The starting design is an antibody Fv modelled against a putative carboxymethylenebutenolidase from Synechocystis sp. It sits across a helix and several neighbouring loops, with CDR-H3 at the centre of the interface. Everything said here about structures and binding comes from computational prediction, and none of it has been measured.

Target: MTVDIKTTLVTIPNQNLQIAGYLAEPVAVGQYPVVIVIQEIFGVNSHIRDVTERVAKEGYVAIAPAIYQRQAPGFEEGYTPEGIEAGRKLKDQTSSAEILSDLEATIAYAQTLPNVKPEEVGLIGFCFGGWIVYLGASLPTVKATASFYGAGIPHWAPGTAEPPITYTDKIQGTLYAFFGLEDTSIPMADTEQIEQALTKYQVNHKIFRYPGADHGFFCDQRASYNAEAAADAWQKVKQLFQTELK

Starting design: VH: QVQLVQSGAEVKKPGSSVKVSCKASGGTFSSYAISWVRQAPGQGLEWMGGIIPIFGTANYAQKFQGRVTITADKSTSTAYMELSSLRSEDTAVYYCARDKYDYWSGYRGMDVWGQGTTVTVSS VL: QSVLTQPPSASGTPGQRVTISCSGSSSNIGSDTVNWYQQLPGTAPKLLIYSNNQRPSGVPDRFSGSKSGTSASLAISGLQSEDEADYYCAAWDDSLSGPVFGGGIKLTVL

Numbering is sequential along each chain. Binder residues are marked VH or VL, and unmarked residues belong to the target.

In CDR-H3, VH Trp104 nestles among Lys91, Phe128, Trp131, Ala151, Gly152 and Trp156. VH Tyr103 lies against Phe42, His215 and Arg222, hydrogen bonding to the arginine, while VH Asp102 bonds to Ser185. In CDR-H1, VH Ser31 hydrogen bonds to Glu182. Along the helix, VH Ile54 and VH Tyr101 touch Ile84, and VH Phe55 touches Pro81. VL Asp32 forms a salt bridge with Arg88, although both it and VL Asp94 lie near the like-charged Glu85.

The first mutant combines VH Tyr103Phe and VH Arg108Tyr, and predicted binding is probably reduced. Phenylalanine lacks the hydroxyl that bonds to Arg222, and the replaced arginine only grazes Thr184. The mutant cannot be placed reliably, so its contacts offer no explanation. The starting design remains the parent, meaning the best design so far, on which the next mutant is built.

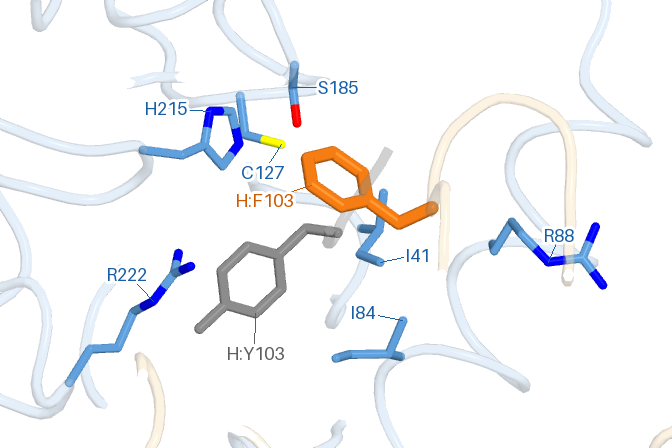
VH Tyr103Phe near Ile84, His215 and Arg222, with the old side chain gray, the new one orange and target residues blue. Throughout, dashed lines are the polar contacts of just the one model drawn; some don't hold up in repeat predictions, and the text doesn't count them.

With VH Ser31Tyr and VH Tyr103Phe, predicted binding is again probably reduced. These changes replace the side chains that hydrogen bond to Glu182 and Arg222. Losing those bonds may matter, but the pose is too uncertain to tell.

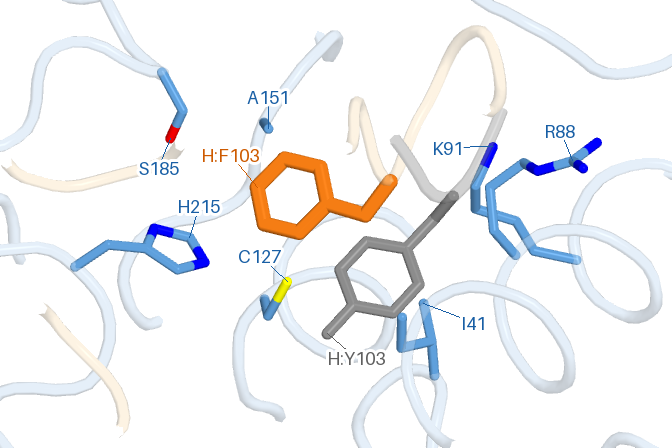
VH Tyr103Phe near Cys127, Ser185 and His215, with the parent overlaid on the new pose.

Pairing VH Ser30Arg with VH Tyr103Phe leaves predicted binding essentially unchanged. Where the serine only brushes Glu182 and Asp214, the arginine makes a salt bridge to Glu182. The phenylalanine keeps the tyrosine's packing partners and adds Ile84, but gives up the hydrogen bond to Arg222. Gain and loss may cancel, and the parent stays.

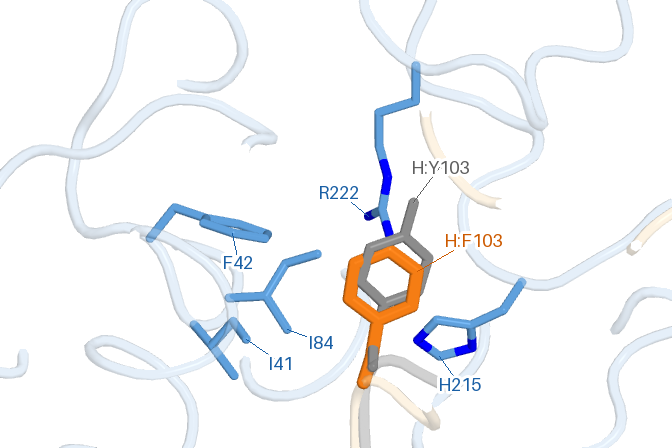
VH Tyr103Phe among Phe42, Ile84, His215 and Arg222.

Next come VH Ser31Lys and VH Lys100Gln, and predicted binding is improved. In place of the serine's hydrogen bond, VH Lys31 lies along Glu182, pairs with its charge and bonds to its backbone. VH Gln100 has no lasting contact, where the lysine skims Thr184 and Asp214. VH Trp104 also gains contact with Cys127 and a backbone hydrogen bond to Lys91. A positive charge plausibly suits the acidic Glu182 loop, though neither change is tested alone. This mutant becomes the parent.

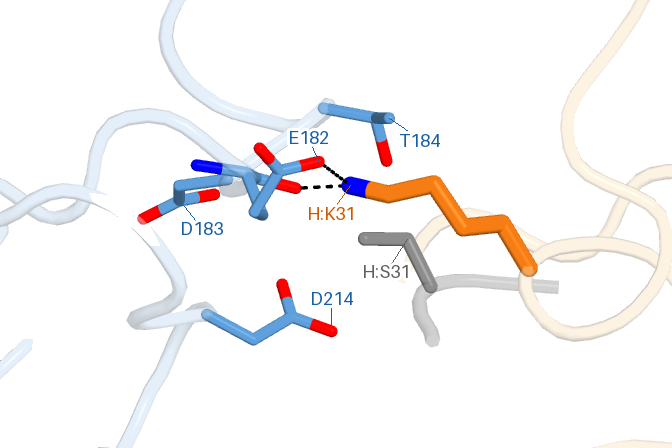
VH Ser31Lys beside Glu182, Asp183, Thr184 and Asp214.

After VH Gln100Lys and VH Arg108Ser, predicted binding is about the same. Neither position holds onto the target before or after. Elsewhere, VL Ser31 reaches Lys89, VL Trp92 bonds to Glu85, and VL Asp32 is no longer close to that glutamate, all without a clear net benefit. The parent is kept.

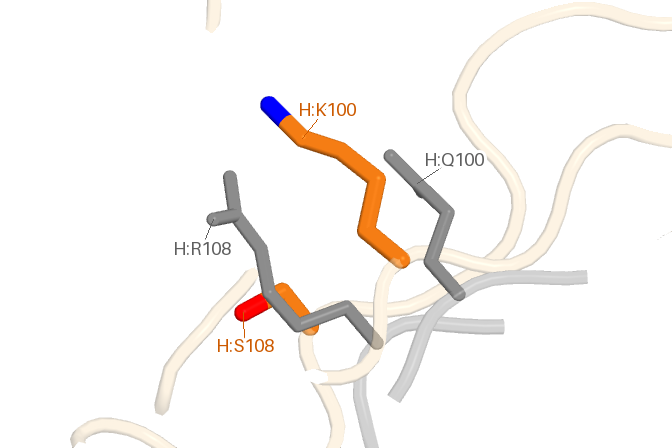
VH Arg108Ser and VH Gln100Lys, with no target residue near enough to draw.

VH Lys31Ser, VH Gln100Lys and VH Tyr103Ile together reduce predicted binding. The serine keeps none of the lysine's interactions with Glu182, and VH position 100 stays out of contact. The isoleucine retains His215 and trades Arg222 for Ile41, Phe42 and Cys127. The lost salt bridge is a reasonable suspect, but the isoleucine may contribute.

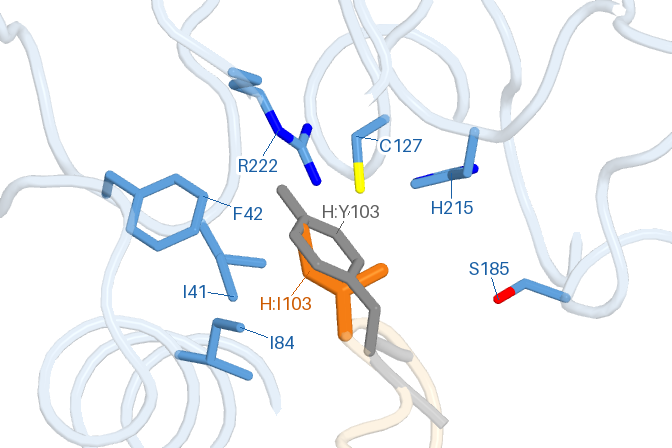
VH Tyr103Ile among Ile41, Phe42, Cys127 and His215.

In the mutant carrying VH Ala33Tyr, VH Gln100Lys and VH Tyr103Phe, predicted binding is reduced. VH Tyr33 reaches Pro81, which the alanine does not, and VH Phe103 adds Ile41, Phe42 and Ile84. However, VH Phe55 leaves Pro81, VH Lys31 loses its bond to the Glu182 backbone, and VH Trp104 loses its bond to Lys91. The added contacts apparently do not repay those losses.

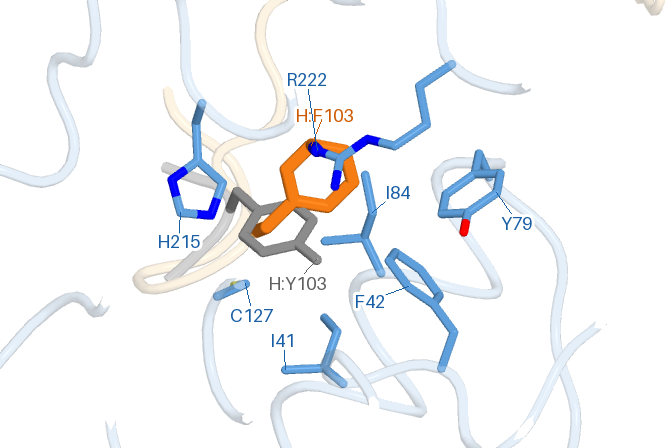
VH Tyr103Phe with Ile41, Phe42, Ile84, His215 and Arg222.

Combining VH Ala33Tyr with VL Pro99Tyr in CDR-L3 reduces predicted binding. VH Tyr33 again meets Pro81, while VL position 99 has no stable contact with either side chain. The Fv shifts, bringing VH Thr28 and VH Lys31 against Thr184 and letting VH Ser30 bond to Asp214. The cost may lie in what is released: VH Lys31 from the Glu182 backbone, VH Phe55 from Pro81 and VH Tyr103 from His215.

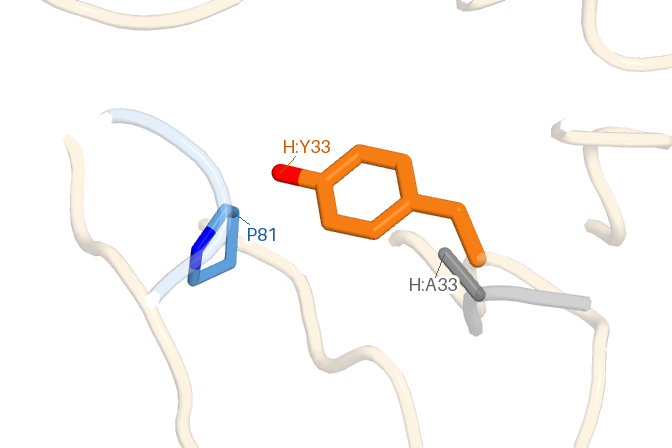
VH Ala33Tyr beside Pro81, with the parent overlaid on the new pose.

With VH Lys31Asn, VH Phe55Ile and VH Trp104Tyr, predicted binding is greatly reduced. These changes remove the charge facing Glu182, the ring on Pro81 and the indole among Phe128, Trp131 and Trp156. Tyrosine may fill that pocket poorly, but without a dependable pose no single change can be blamed.

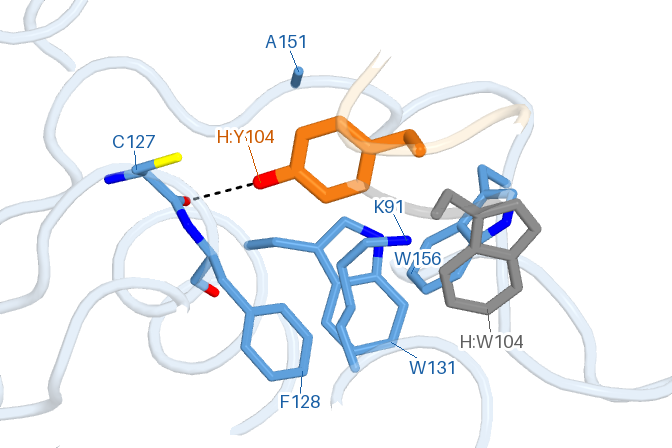
VH Trp104Tyr near Phe128, Trp131 and Trp156, with the parent overlaid on the new pose.

The next mutant carries VH Lys31Ser, VH Ala33Tyr, VH Ser35Asn and VH Gln100Lys, and its predicted binding is slightly improved. The pose shifts, and VH Tyr33 takes over Pro81 from VH Phe55. VH Ser31 hydrogen bonds to Thr184 in place of the lysine's hold on Glu182, with VH Thr28 also touching Thr184 and VH Ser30 bonding to Asp214. VH Ile52 gains Ile84, and VL Asp32 loses its salt bridge to Arg88. VH positions 35 and 100 make no lasting contact. Serine may suit the shifted pose better than lysine, although the changes cannot be separated. All four pass into the new parent.

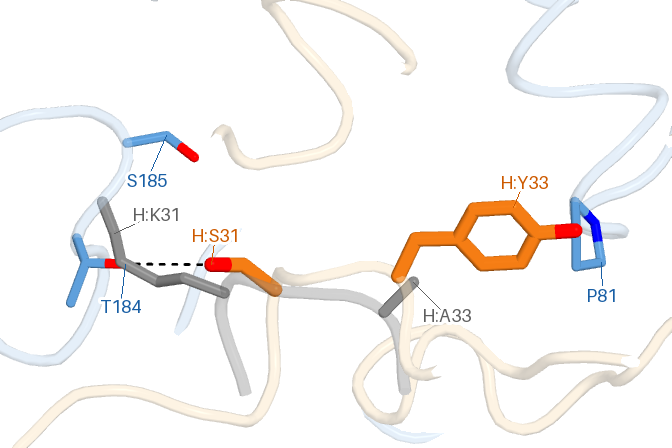
VH Lys31Ser and VH Ala33Tyr with Pro81, Thr184 and Ser185, the previous design overlaid on the new pose.

VH Tyr33Thr, VH Asn35Ser and VH Tyr103Phe sharply reduce predicted binding. The mutant lacks both the ring resting on Pro81 and the hydroxyl of VH Tyr103, a residue that now hydrogen bonds to His215. Either loss could matter, but the model settles on no trustworthy placement.

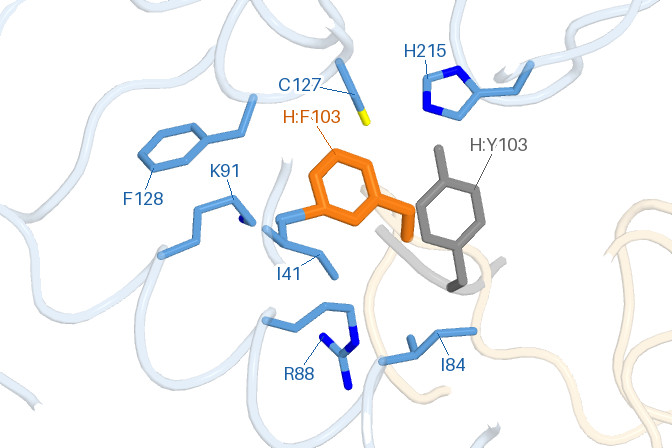
VH Tyr103Phe near Ile84, Cys127 and His215.

After VH Ser30Lys, VH Tyr33Ile and VH Tyr103His, predicted binding is also greatly reduced. In the parent, these positions engage Asp214, Pro81, and Ile84 with His215, respectively. Disturbing all three may be too much, though the new contacts cannot be read with confidence.

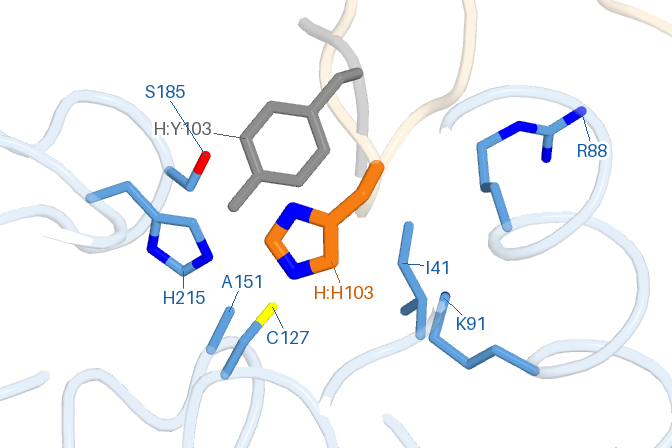
VH Tyr103His near Cys127, Ser185 and His215.

For VH Tyr33Ala, VH Asn35Ser and VH Tyr103Met, the result is a large reduction in predicted binding. The methionine fits among Ile41, Phe42, Cys127, His215 and Arg222, but the alanine cannot reach Pro81. The Fv shifts, restoring the salt bridge from VL Asp32 to Arg88 while CDR-H1 lets go of Thr184 and Asp214. This suggests that VH Tyr33 helps hold the parent's pose.

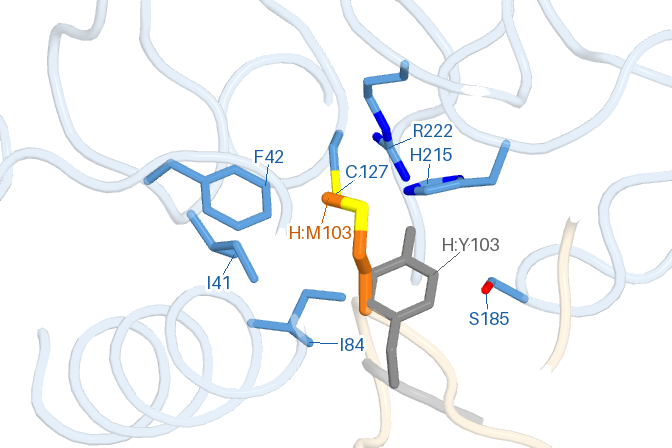
VH Tyr103Met among Ile41, Phe42, Cys127, His215 and Arg222.

Together, VH Asn35Ser, VH Tyr103Ile, VH Arg108Ser and VL Ser51Asp slightly improve predicted binding. The isoleucine keeps Ile84 but gives up His215, and VH Ser108 removes a positive charge that lies close to Arg88 in this pose. Neither VH position 35 nor VL position 51, in CDR-L2, has a stable contact. Elsewhere, the framework residue VH Lys74 bonds to the Ala223 backbone and VL Trp92 meets Pro81. Relief of charge repulsion is one possible cause. This mutant becomes the parent.

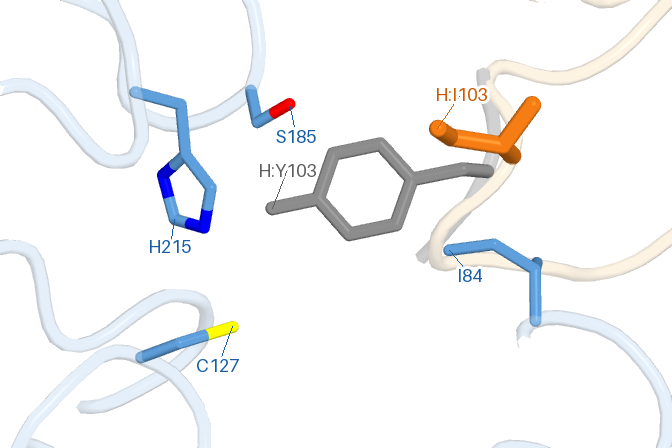
VH Tyr103Ile with Ile84, Cys127, Ser185 and His215.

With VH Gly27Tyr, VH Ile103Phe and VL Pro99Val, predicted binding is greatly reduced. The phenylalanine leaves Ile84 for Cys127, Ser185 and His215, while the other two positions remain out of steady contact. Losing Ile84 may hurt, or replacing a glycine and a proline may alter loop shape. The contacts do not settle it.

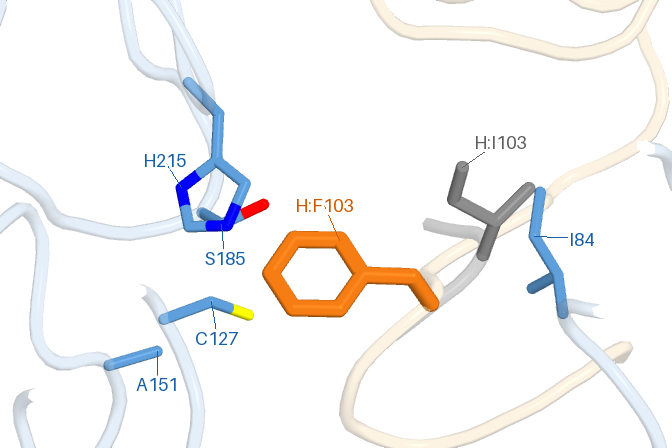
VH Ile103Phe with Ile84, Cys127, Ser185 and His215.

The best design overall differs from the start by VH Ala33Tyr, VH Tyr103Ile, VH Arg108Ser and VL Ser51Asp. Its predicted binding is greatly improved over the start, and its interface is modelled with moderate confidence.

Final design: VH: QVQLVQSGAEVKKPGSSVKVSCKASGGTFSSYYISWVRQAPGQGLEWMGGIIPIFGTANYAQKFQGRVTITADKSTSTAYMELSSLRSEDTAVYYCARDKYDIWSGYSGMDVWGQGTTVTVSS VL: QSVLTQPPSASGTPGQRVTISCSGSSSNIGSDTVNWYQQLPGTAPKLLIYDNNQRPSGVPDRFSGSKSGTSASLAISGLQSEDEADYYCAAWDDSLSGPVFGGGIKLTVL

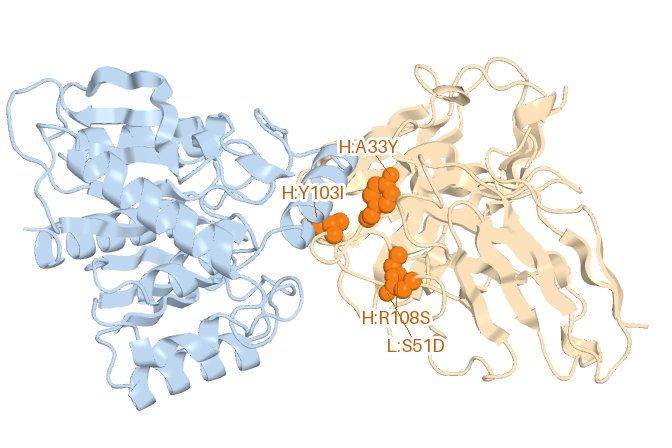
The whole final complex, with the target pale blue, the binder pale orange and side chains that differ from the start as orange spheres.

Against this target, the predictions favor aromatic and hydrophobic cover for the helix: VH Tyr33, VH Ile52 and VL Trp92 on Pro81, and VH Phe55 and VH Ile103 on Ile84. VH Trp104, which ends beside Cys127, is present in every parent. Along the loops they favor small polar side chains, with VH Ser30 bonding to Asp214, VH Ser31 to Thr184 and VH Asp102 to Ser185. Lysine at VH position 31 appears useful in the starting pose, where it reaches Glu182. Near Arg88 and Lys89, neutral or acidic residues seem preferable, as with VH Ser108, VL Asp32 and VL Asp94.

The predictions argue against shrinking VH Tyr33 once the pose has shifted, replacing VH Trp104 or VL Pro99, or putting phenylalanine at VH position 103, where extra packing does not by itself bring improvement. Each of these lessons is inferred from mutants carrying several changes.